Tuning a helical minibinder against SarZ

SarZ is a helix-turn-helix transcriptional regulator, here from Eubacteriales. The site on it is largely helical, with hydrophobic side chains bordered by charged ones, and our 72-residue minibinder meets it with two helices.

Target sequence: MRNYYAQIYEYLQKFVTNIIILDKKGVGNNNCYLSITDLLILKLLGDGQGKKMFEVMDTLNIDRNTFKTIANRLISEGYVSKNRCEDDRRAYILELTDKGKLFFDETISKEKEILFSLLDDFTFNEEKAILKFLVKLEMLNK

Starting binder: NERERRRRAIREALELLEEVMQIFERLIGRLMERLERSGGGDREEIAQKLNLAMRFYIAFQIQKRQLERALQ

Co-folded model of the target and the binder:
């Protein structure tokens, strides 16, 4: 059983999240970063109830202009809804739509399949080296 | 002291990262060769793997620069 494949996936997701947060100042227009940011926003909203836009921006360390561009695209594509906060009429709540939840679940499942297939292309020692680095990095970030 | 421990940990992480980047470089090379030789049946699967591997490799490059800056 390759139980550590799921562990590698979780560490890689944390790694990607941290890279986006750390490199926002130096990153130009890059489709790779925008795609990763899309998934991170959907993941954050998929953890439960809706979140205020400020909470999402703060959690992901995304500037307001970049966030607005991404959020507006996700809203226009029907993945995210934006509603006024009942308790604070100046704030907005972002939530996944039913389409957004389905898209996120399918995307995560597909990415796991691709990653697990990719890991089969590595030797056991190579997989251990990848995991060793990811664990070391996680310890550094604490 | 804490600063010295942290700098040592960063250097160790950089050594591990260099090994990981070499592992991904070799994989990406193999996937590119497979994609060039593919007649059609498995091209999409190979391209998906290559896309994912390259996205991680870019992230590793960024992480390396951040760790190097932390040692300056």
């Amino acid at each position: 059983m390759r139980n550590y494949y799921a562990q590698i996936y979780e560490y890689l997701q944390k790694f990607v999240t941290n890279i986006i947060i750390l490199d926002k100042k130096g990153v130009g227009n890059n489709n790779c970063y925008l795609s990763i940011t899309d998934l991170l926003i959907l993941k954050l909203l998929g953890d439960g109830q809706g979140k205020k836009m400020f909470e999402v921006m703060d959690t992901l360390n995304i500037d307001r202009n970049t966030f607005k561009t991404i959020a507006n695209r996700l809203i226009s594509e029907g993945y995210v809804s934006k509603n006024r906060c009942e308790d604070d009429r100046r704030a907005y709540i972002l939530e996944l739509t039913d389409k957004g939840k389905l898209f996120f679940d399918e995307t995560i499942s597909k990415e796991k399949e691709i990653l697990f297939s990719l890991l089969d292309d590595f030797t056991f020692n190579e997989e251990k080296a990848i995991l060793k680095f990811l664990v070391k990095l996680e310890m550094l970030n604490k | 002291n804490e600063r010295e421990r942290r700098r040592r940990a960063i250097r160790e992480a950089l050594e591990l990262l260099e090994e990981v980047m070499q592992i991904f470089e070799r994989l990406i090379g193999r996937l590119m060769e497979r994609l060039e030789r593919s007649g059609g049946g498995d091209r999409e699967e190979i391209a998906q793997k290559l896309n994912l591997a390259m996205r991680f490799y870019i992230a590793f490059q960024i992480q390396k620069r951040q760790l190097e800056r932390a040692l300056q």

Every structure and every change in binding below is a computer prediction, with nothing measured. Each round makes substitutions in the best design so far, so substituted residues are always the binder's, and the residues they contact are the target's.

1. In the first helix, Leu17 touches target Phe133, Ile23 touches Phe122 and Glu126, and Leu27 touches Leu118, Asp121 and Phe122. Is Leu17Met/Ile23Leu/Leu27Arg a good idea or a bad one? Bad: predicted binding drops sharply, leaving no reliable placement for the binder. Arginine's charge may be unwelcome beside Leu118 and Phe122, though any of the three substitutions could contribute.

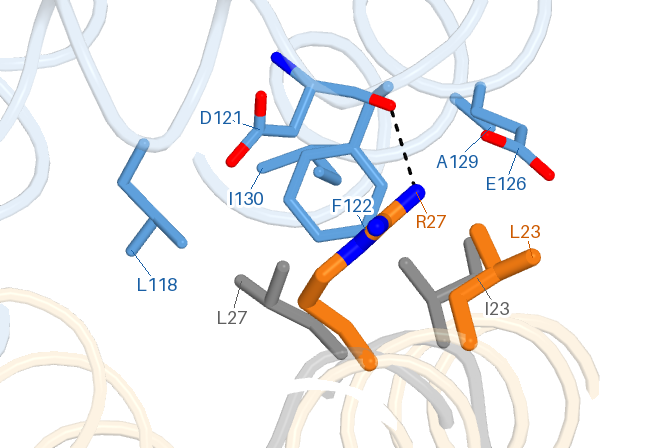
Leu27Arg and Ile23Leu near target Leu118, Phe122 and Glu126, with old side chains gray, new ones orange and target residues blue. In every panel, a dashed line is a polar contact in that particular model; only those that persist from model to model count as bonds in the text.

2. Binder Ile23 and Phe24 share target Phe122, Phe24 also meets Ile130, and Glu45 grazes Ser117. Is binding better after Ile23Val/Phe24Ile/Glu45Leu, or not? It's predicted to be worse. Val23 and Leu45 keep the old contacts, but Ile24 loses Ile130 and only brushes Phe122, which suggests the aromatic ring's reach matters.

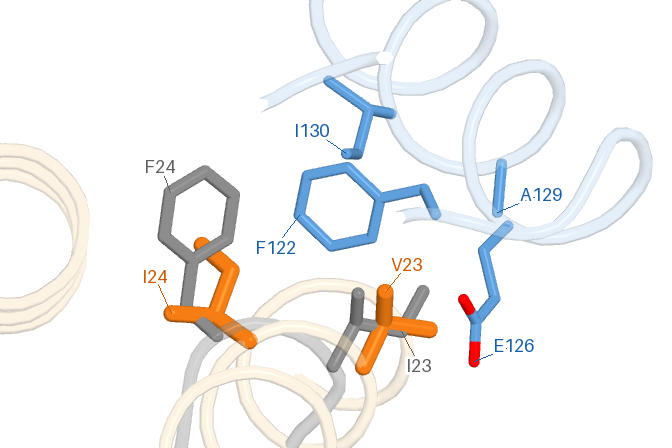
Ile23Val and Phe24Ile near target Phe122, Glu126 and Ile130.

3. Binder Glu12 pairs with target Lys136, Lys49 meets Ser117, Leu118 and Asp121, and Arg55 meets Cys32 and Ser35. Does Glu12Leu/Lys49Arg/Arg55Leu favour binding or disfavour it? Disfavours it, says the model. Arg49 preserves lysine's polar bonds, but Leu12 cannot form the salt bridge and Leu55 finds no steady partner. Those losses are the likely cost.

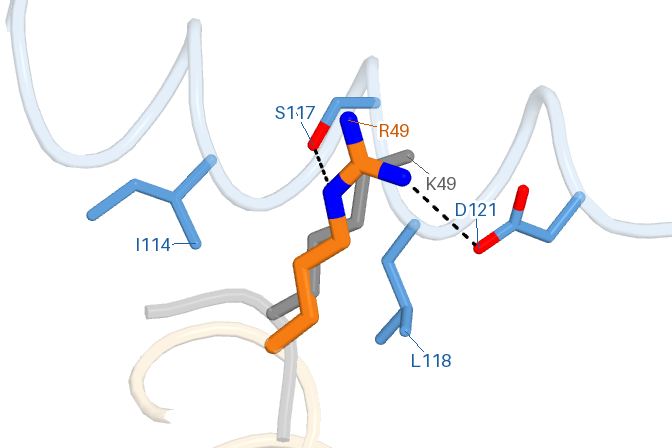
Lys49Arg near target Ser117, Leu118 and Asp121.

4. In the second helix, Leu52 rests on target Ile114 and Leu115, and Phe56 on Leu12, Val16 and Leu115. Up, down or flat: binding after Leu52Met/Phe56Tyr? Up, in the prediction, and both substitutions carry forward. Met52 adds Glu111 and Leu118, while Tyr56 gives up Leu115. Flexible methionine may follow this surface better, though the two effects can't be separated.

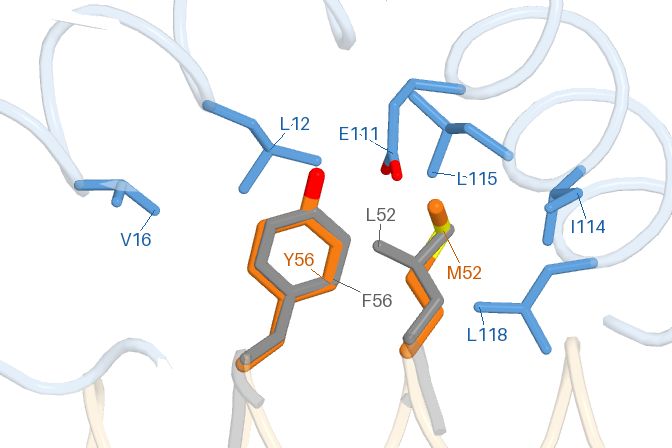
Leu52Met and Phe56Tyr near target Leu12, Val16, Glu111 and Leu118.

5. Binder Ala13 skims target Phe133, Lys136 and Leu140, Gln48 lies against Ile114, and Ala59 against Phe15 and Ile19. Does Ala13Leu/Gln48Ala/Ala59Phe weaken or strengthen the association? Weakens it, as modelled. Leu13 packs more fully and Phe59 adds Val16, but Ala48 nearly loses Ile114. Binder Glu12 also loses its salt bridge and Phe60 leaves target Phe15, so the added bulk may displace neighbours.

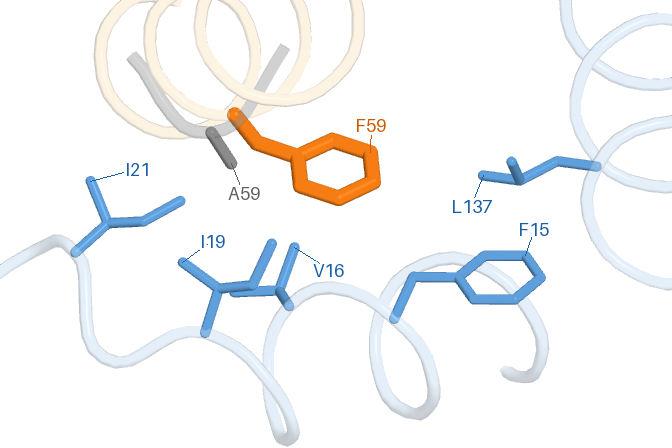
Ala59Phe near target Phe15, Val16 and Ile19.

6. Binder Glu15 has no steady partner, while Ala59 faces target Phe15 and Ile19. Glu15Gly/Ala59Phe: good idea or bad? Bad; computed binding drops. Phe59 again gains Val16 while its neighbour Phe60 loses target Phe15. Crowding is plausible, and glycine may also loosen the first helix.

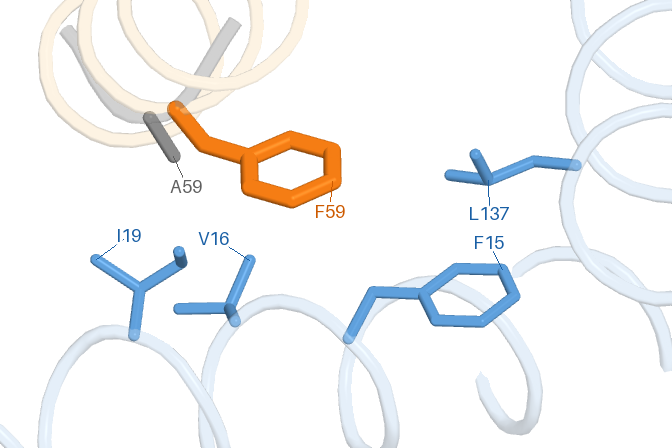
Ala59Phe near target Phe15, Val16, Ile19 and Leu137.

7. Binder Gln48 sits on target Ile114, and Ala59 on Phe15 and Ile19. Is binding better after Gln48Trp/Ala59Tyr? No, the prediction is worse. Trp48 keeps Ile114 and Tyr59 adds Val16, so the contacts don't explain the decline.

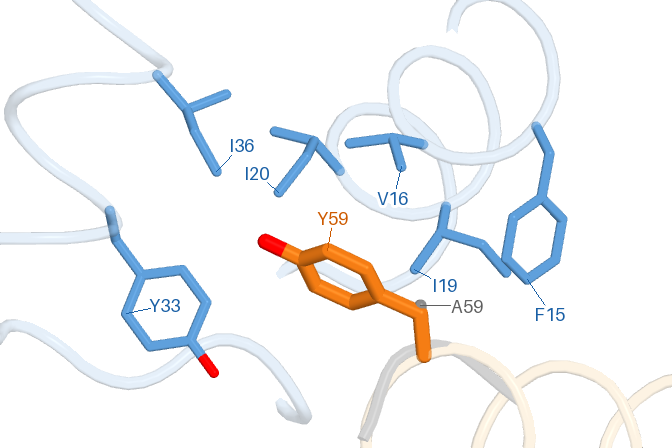
Ala59Tyr near target Phe15, Val16 and Ile19.

8. Binder Leu16 lies against target Lys132, Phe133 and Lys136, Ile62 touches Ile19, and Gln66 just reaches Leu22. Does Leu16Glu/Ile62Thr/Gln66Met favour binding or disfavour it? Favours it, by prediction, and all three stay. Glu16 forms a salt bridge with Lys136, Thr62 hydrogen-bonds to the Gly26 backbone, and Met66 settles on Ile19 and Leu22. Binder Ile58 also gains target loop residues Val27 and Gly28. Each new side chain seems suited to its surroundings, but none can take sole credit.

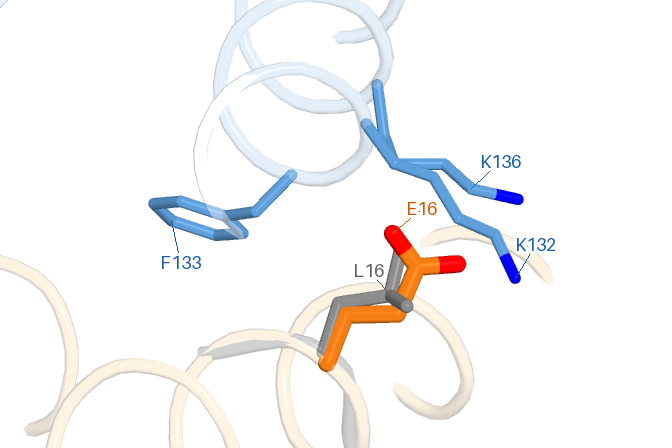
Leu16Glu near target Lys132, Phe133 and Lys136.

9. Binder Arg34 and Lys49 both form salt bridges with target Asp121, and Lys49 also hydrogen-bonds to Ser117. Is binding up, down or flat after Arg34Met/Lys49Ile? Far down in the model, which finds no convincing complex. The likely reason is that neither replacement can complement the aspartate's charge.

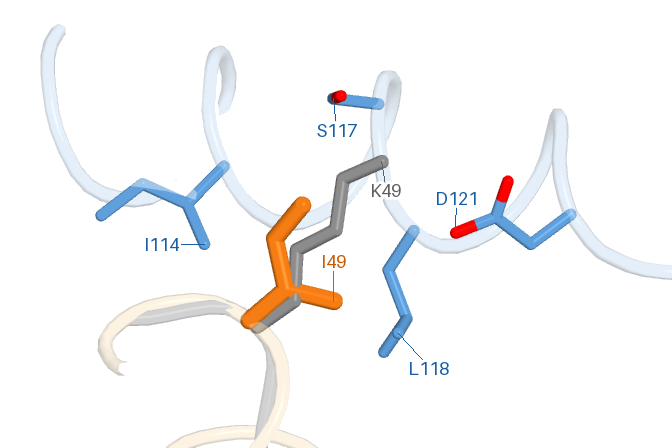
Lys49Ile, overlaid on the earlier pose, near target Ser117, Leu118 and Asp121.

10. Binder Asn51 has no steady contact, Arg55 now touches target Asn30 and pairs with Glu111, and Ala59 touches Phe15. Does Asn51Asp/Arg55Gln/Ala59His weaken or strengthen the association? It is predicted to weaken it. His59 adds Val16 and Ile19, but Asp51 and Gln55 hold nothing steadily, and binder Ile58 leaves the loop. Losing arginine's charge and reach may be part of the cost.

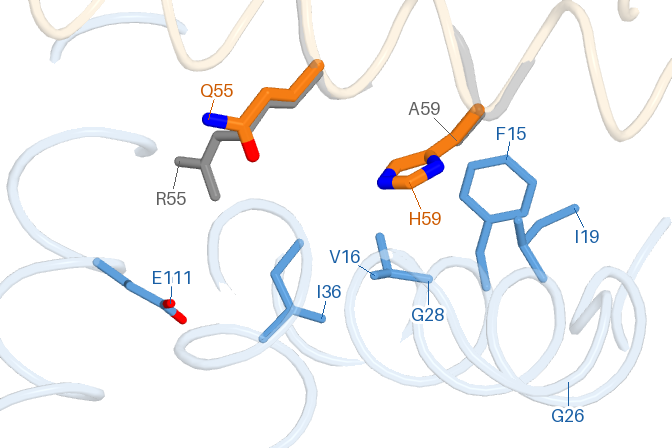
Ala59His and Arg55Gln near target Phe15, Val16, Ile19 and Glu111.

11. Binder Leu17 leans on target Phe133, while Arg55 spans Asn30 and Glu111. Is Leu17Pro/Arg55Ile a good idea or a bad one? Bad; expected binding falls steeply, with no dependable pose. Proline probably disrupts the first helix, and isoleucine cannot replace the salt bridge.

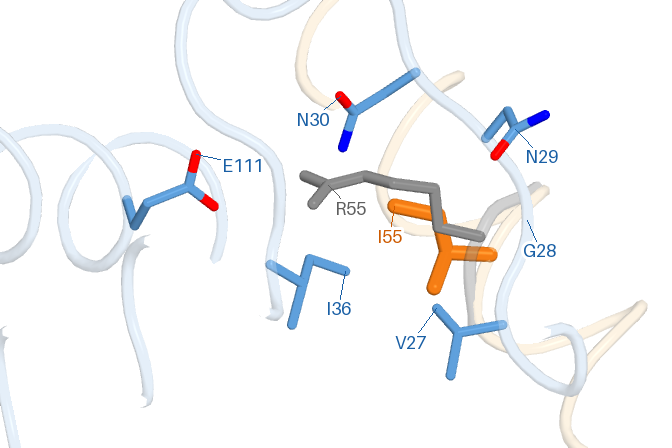
Arg55Ile, overlaid on the earlier pose, near target Asn30, Ile36 and Glu111.

12. Leu35, in the binder's first helix, makes no lasting contact with SarZ. Is binding better after Leu35Val, or not? Better, the model says, and the substitution is kept. Val35 has no steady partner either, and binder Lys49 loses its hydrogen bond to target Ser117. The contacts leave this gain unexplained.

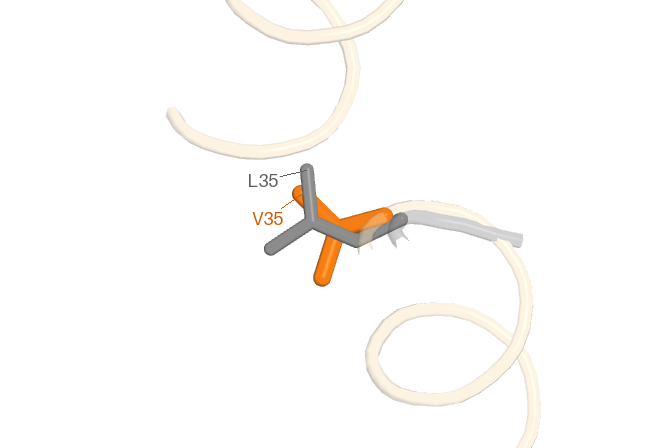
Leu35Val, with no target residue close enough to draw.

13. Binder Arg55 now meets target Val27, Gly28, Asn30, Ile36 and Glu111, Tyr56 covers Leu12 and Val16, and Met66 covers Ile19 and Leu22. Does Arg55Tyr/Tyr56Ile/Met66Arg favour binding or disfavour it? Strongly disfavours it, as computed. Tyr55 touches only Val16, Ile56 only Leu12, and Arg66 only Leu22. Binder Ile58 and Thr62 lose their hold on target Gly26 to Gly28, so releasing that loop probably contributes.

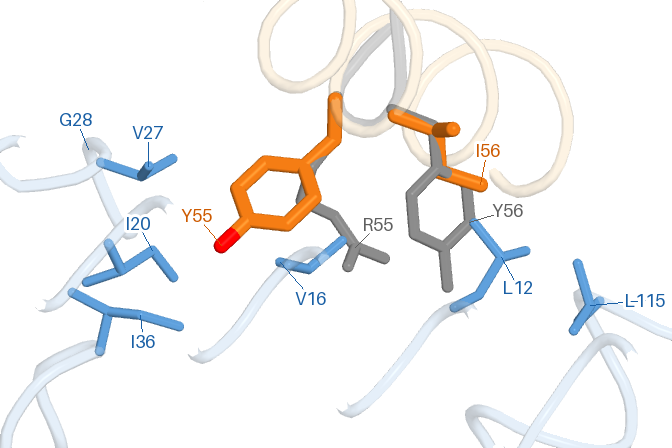
Arg55Tyr and Tyr56Ile near target Leu12, Val16, Val27 and Gly28.

14. Binder Leu17 still rests on target Phe133. Up, down or flat: binding after Leu17Tyr? Far down, by prediction, and the binder can't be placed with confidence. This lone substitution shows that position 17 is sensitive, perhaps because a large ring with a polar tip cannot fit where leucine does.

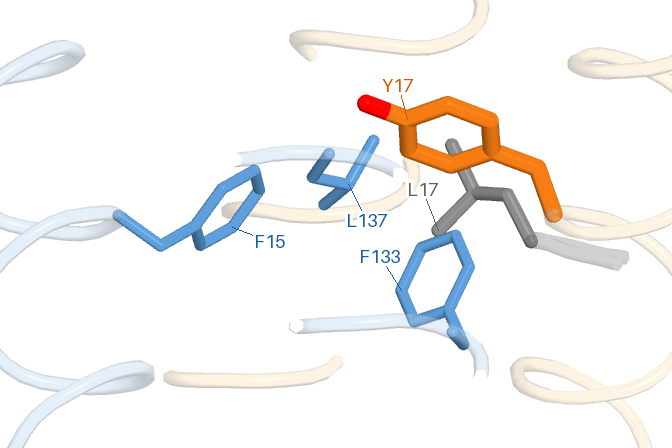
Leu17Tyr near target Phe15, Phe133 and Leu137.

15. Binder Ala13 touches target Lys136, Glu19 brushes Ala129, and Ile23 lies on Phe122 and Glu126. Does Ala13Glu/Glu19Leu/Ile23Arg weaken or strengthen the association? Weakens it greatly in the model, leaving no trustworthy structure. Putting charges at two nonpolar packing positions may be responsible, even with opposite charges nearby.

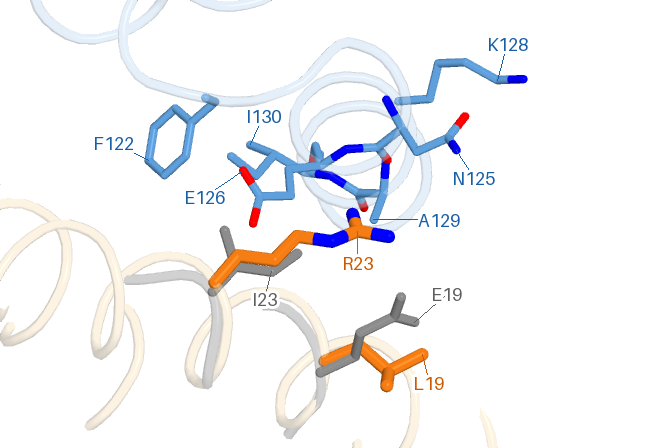
Ile23Arg and Glu19Leu, overlaid on the earlier pose, near target Phe122, Glu126 and Ala129.

16. Binder Met52 stretches across target Glu111, Ile114, Leu115 and Leu118. Met52Gln: good idea or bad? Bad; predicted affinity drops. Gln52 keeps only Ile114 and Leu118. Since glutamine is similar in size, this patch appears to prefer methionine's nonpolar character.

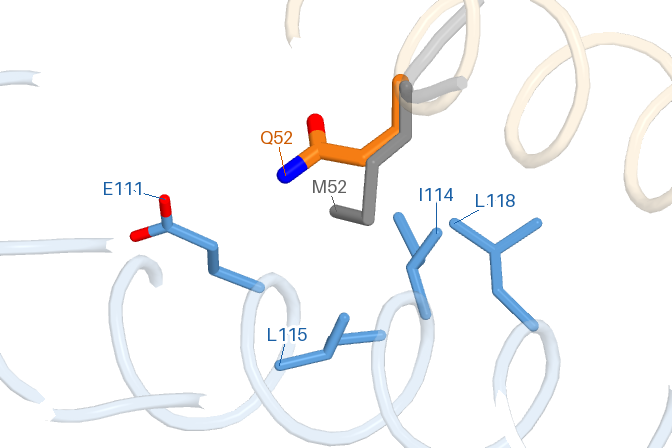
Met52Gln near target Glu111, Ile114, Leu115 and Leu118.

17. Binder Leu27 contacts target Leu118, Asp121 and Phe122, and Ala59 contacts Phe15. Is binding better after Leu27Gln/Ala59His? No, it's computed to be worse. Gln27 retains only Phe122, and while His59 adds Val16 and Tyr33, binder Arg55 loses part of the loop. Polarity at 27 and bulk at 59 are both plausible causes.

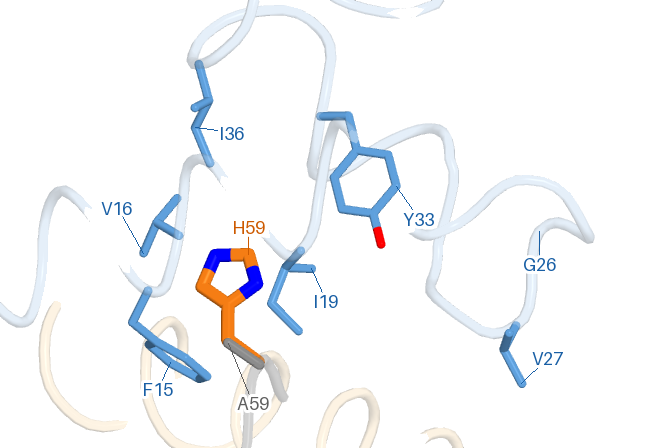
Ala59His near target Phe15, Val16 and Tyr33.

18. Binder Arg34 and Lys49 pair with target Asp121, and Arg55 with Glu111 beside the loop. Does Arg34His/Lys49Thr/Arg55Ser favour binding or disfavour it? Heavily disfavours it in the prediction, and no credible pose emerges. These shorter, largely neutral side chains probably cannot sustain the salt bridges.

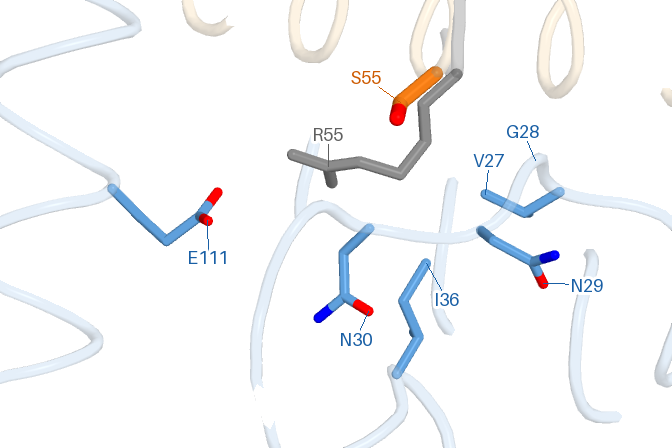
Arg55Ser, overlaid on the earlier pose, near target Val27, Asn30 and Glu111.

The best design overall carries Leu16Glu/Leu35Val/Leu52Met/Phe56Tyr/Ile62Thr/Gln66Met, from rounds 4, 8 and 12. Its predicted binding is far better than the starting design's, and its interface is modelled with confidence.

Final binder: NERERRRRAIREALEELEEVMQIFERLIGRLMERVERSGGGDREEIAQKLNMAMRYYIAFQTQKRMLERALQ

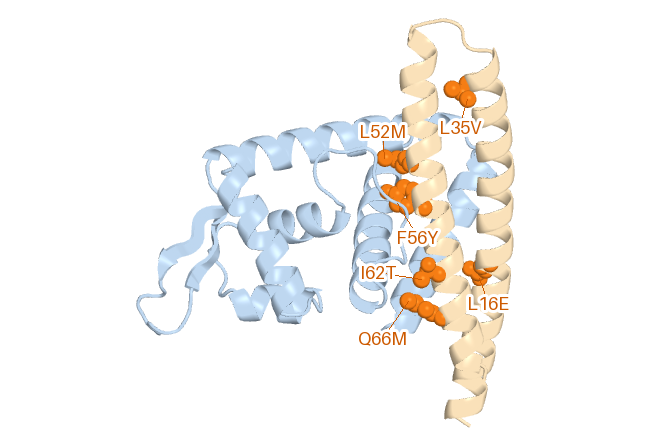
The final complex, with the target pale blue, the binder pale orange and side chains that differ from the start as orange spheres.

So what does SarZ want from a binder? The predictions favour a closely fitted hydrophobic centre. On the binder's first helix, that means leucine at 17 against target Phe133, with Ile23, Phe24 and Leu27 around target Phe122. On the second, it means methionine at 52 across target Ile114, Leu115 and Leu118, an aromatic ring at 56, little alanine at 59, and methionine at 66 against target Ile19 and Leu22.

Around that centre, they favour matched polar partners: binder Glu12 and Glu16 for target Lys136, Arg34 and Lys49 for target Asp121, Arg55 for target Glu111 and the loop, and Thr62 for the target's Gly26 backbone.

They argue against removing those salt bridges, making the hydrophobic positions polar, putting tyrosine or proline at 17, or enlarging 59, where every bulkier variant gains contacts yet fares worse. Only positions 17, 35 and 52 are tested alone, so the other preferences are inferred from substitutions made together.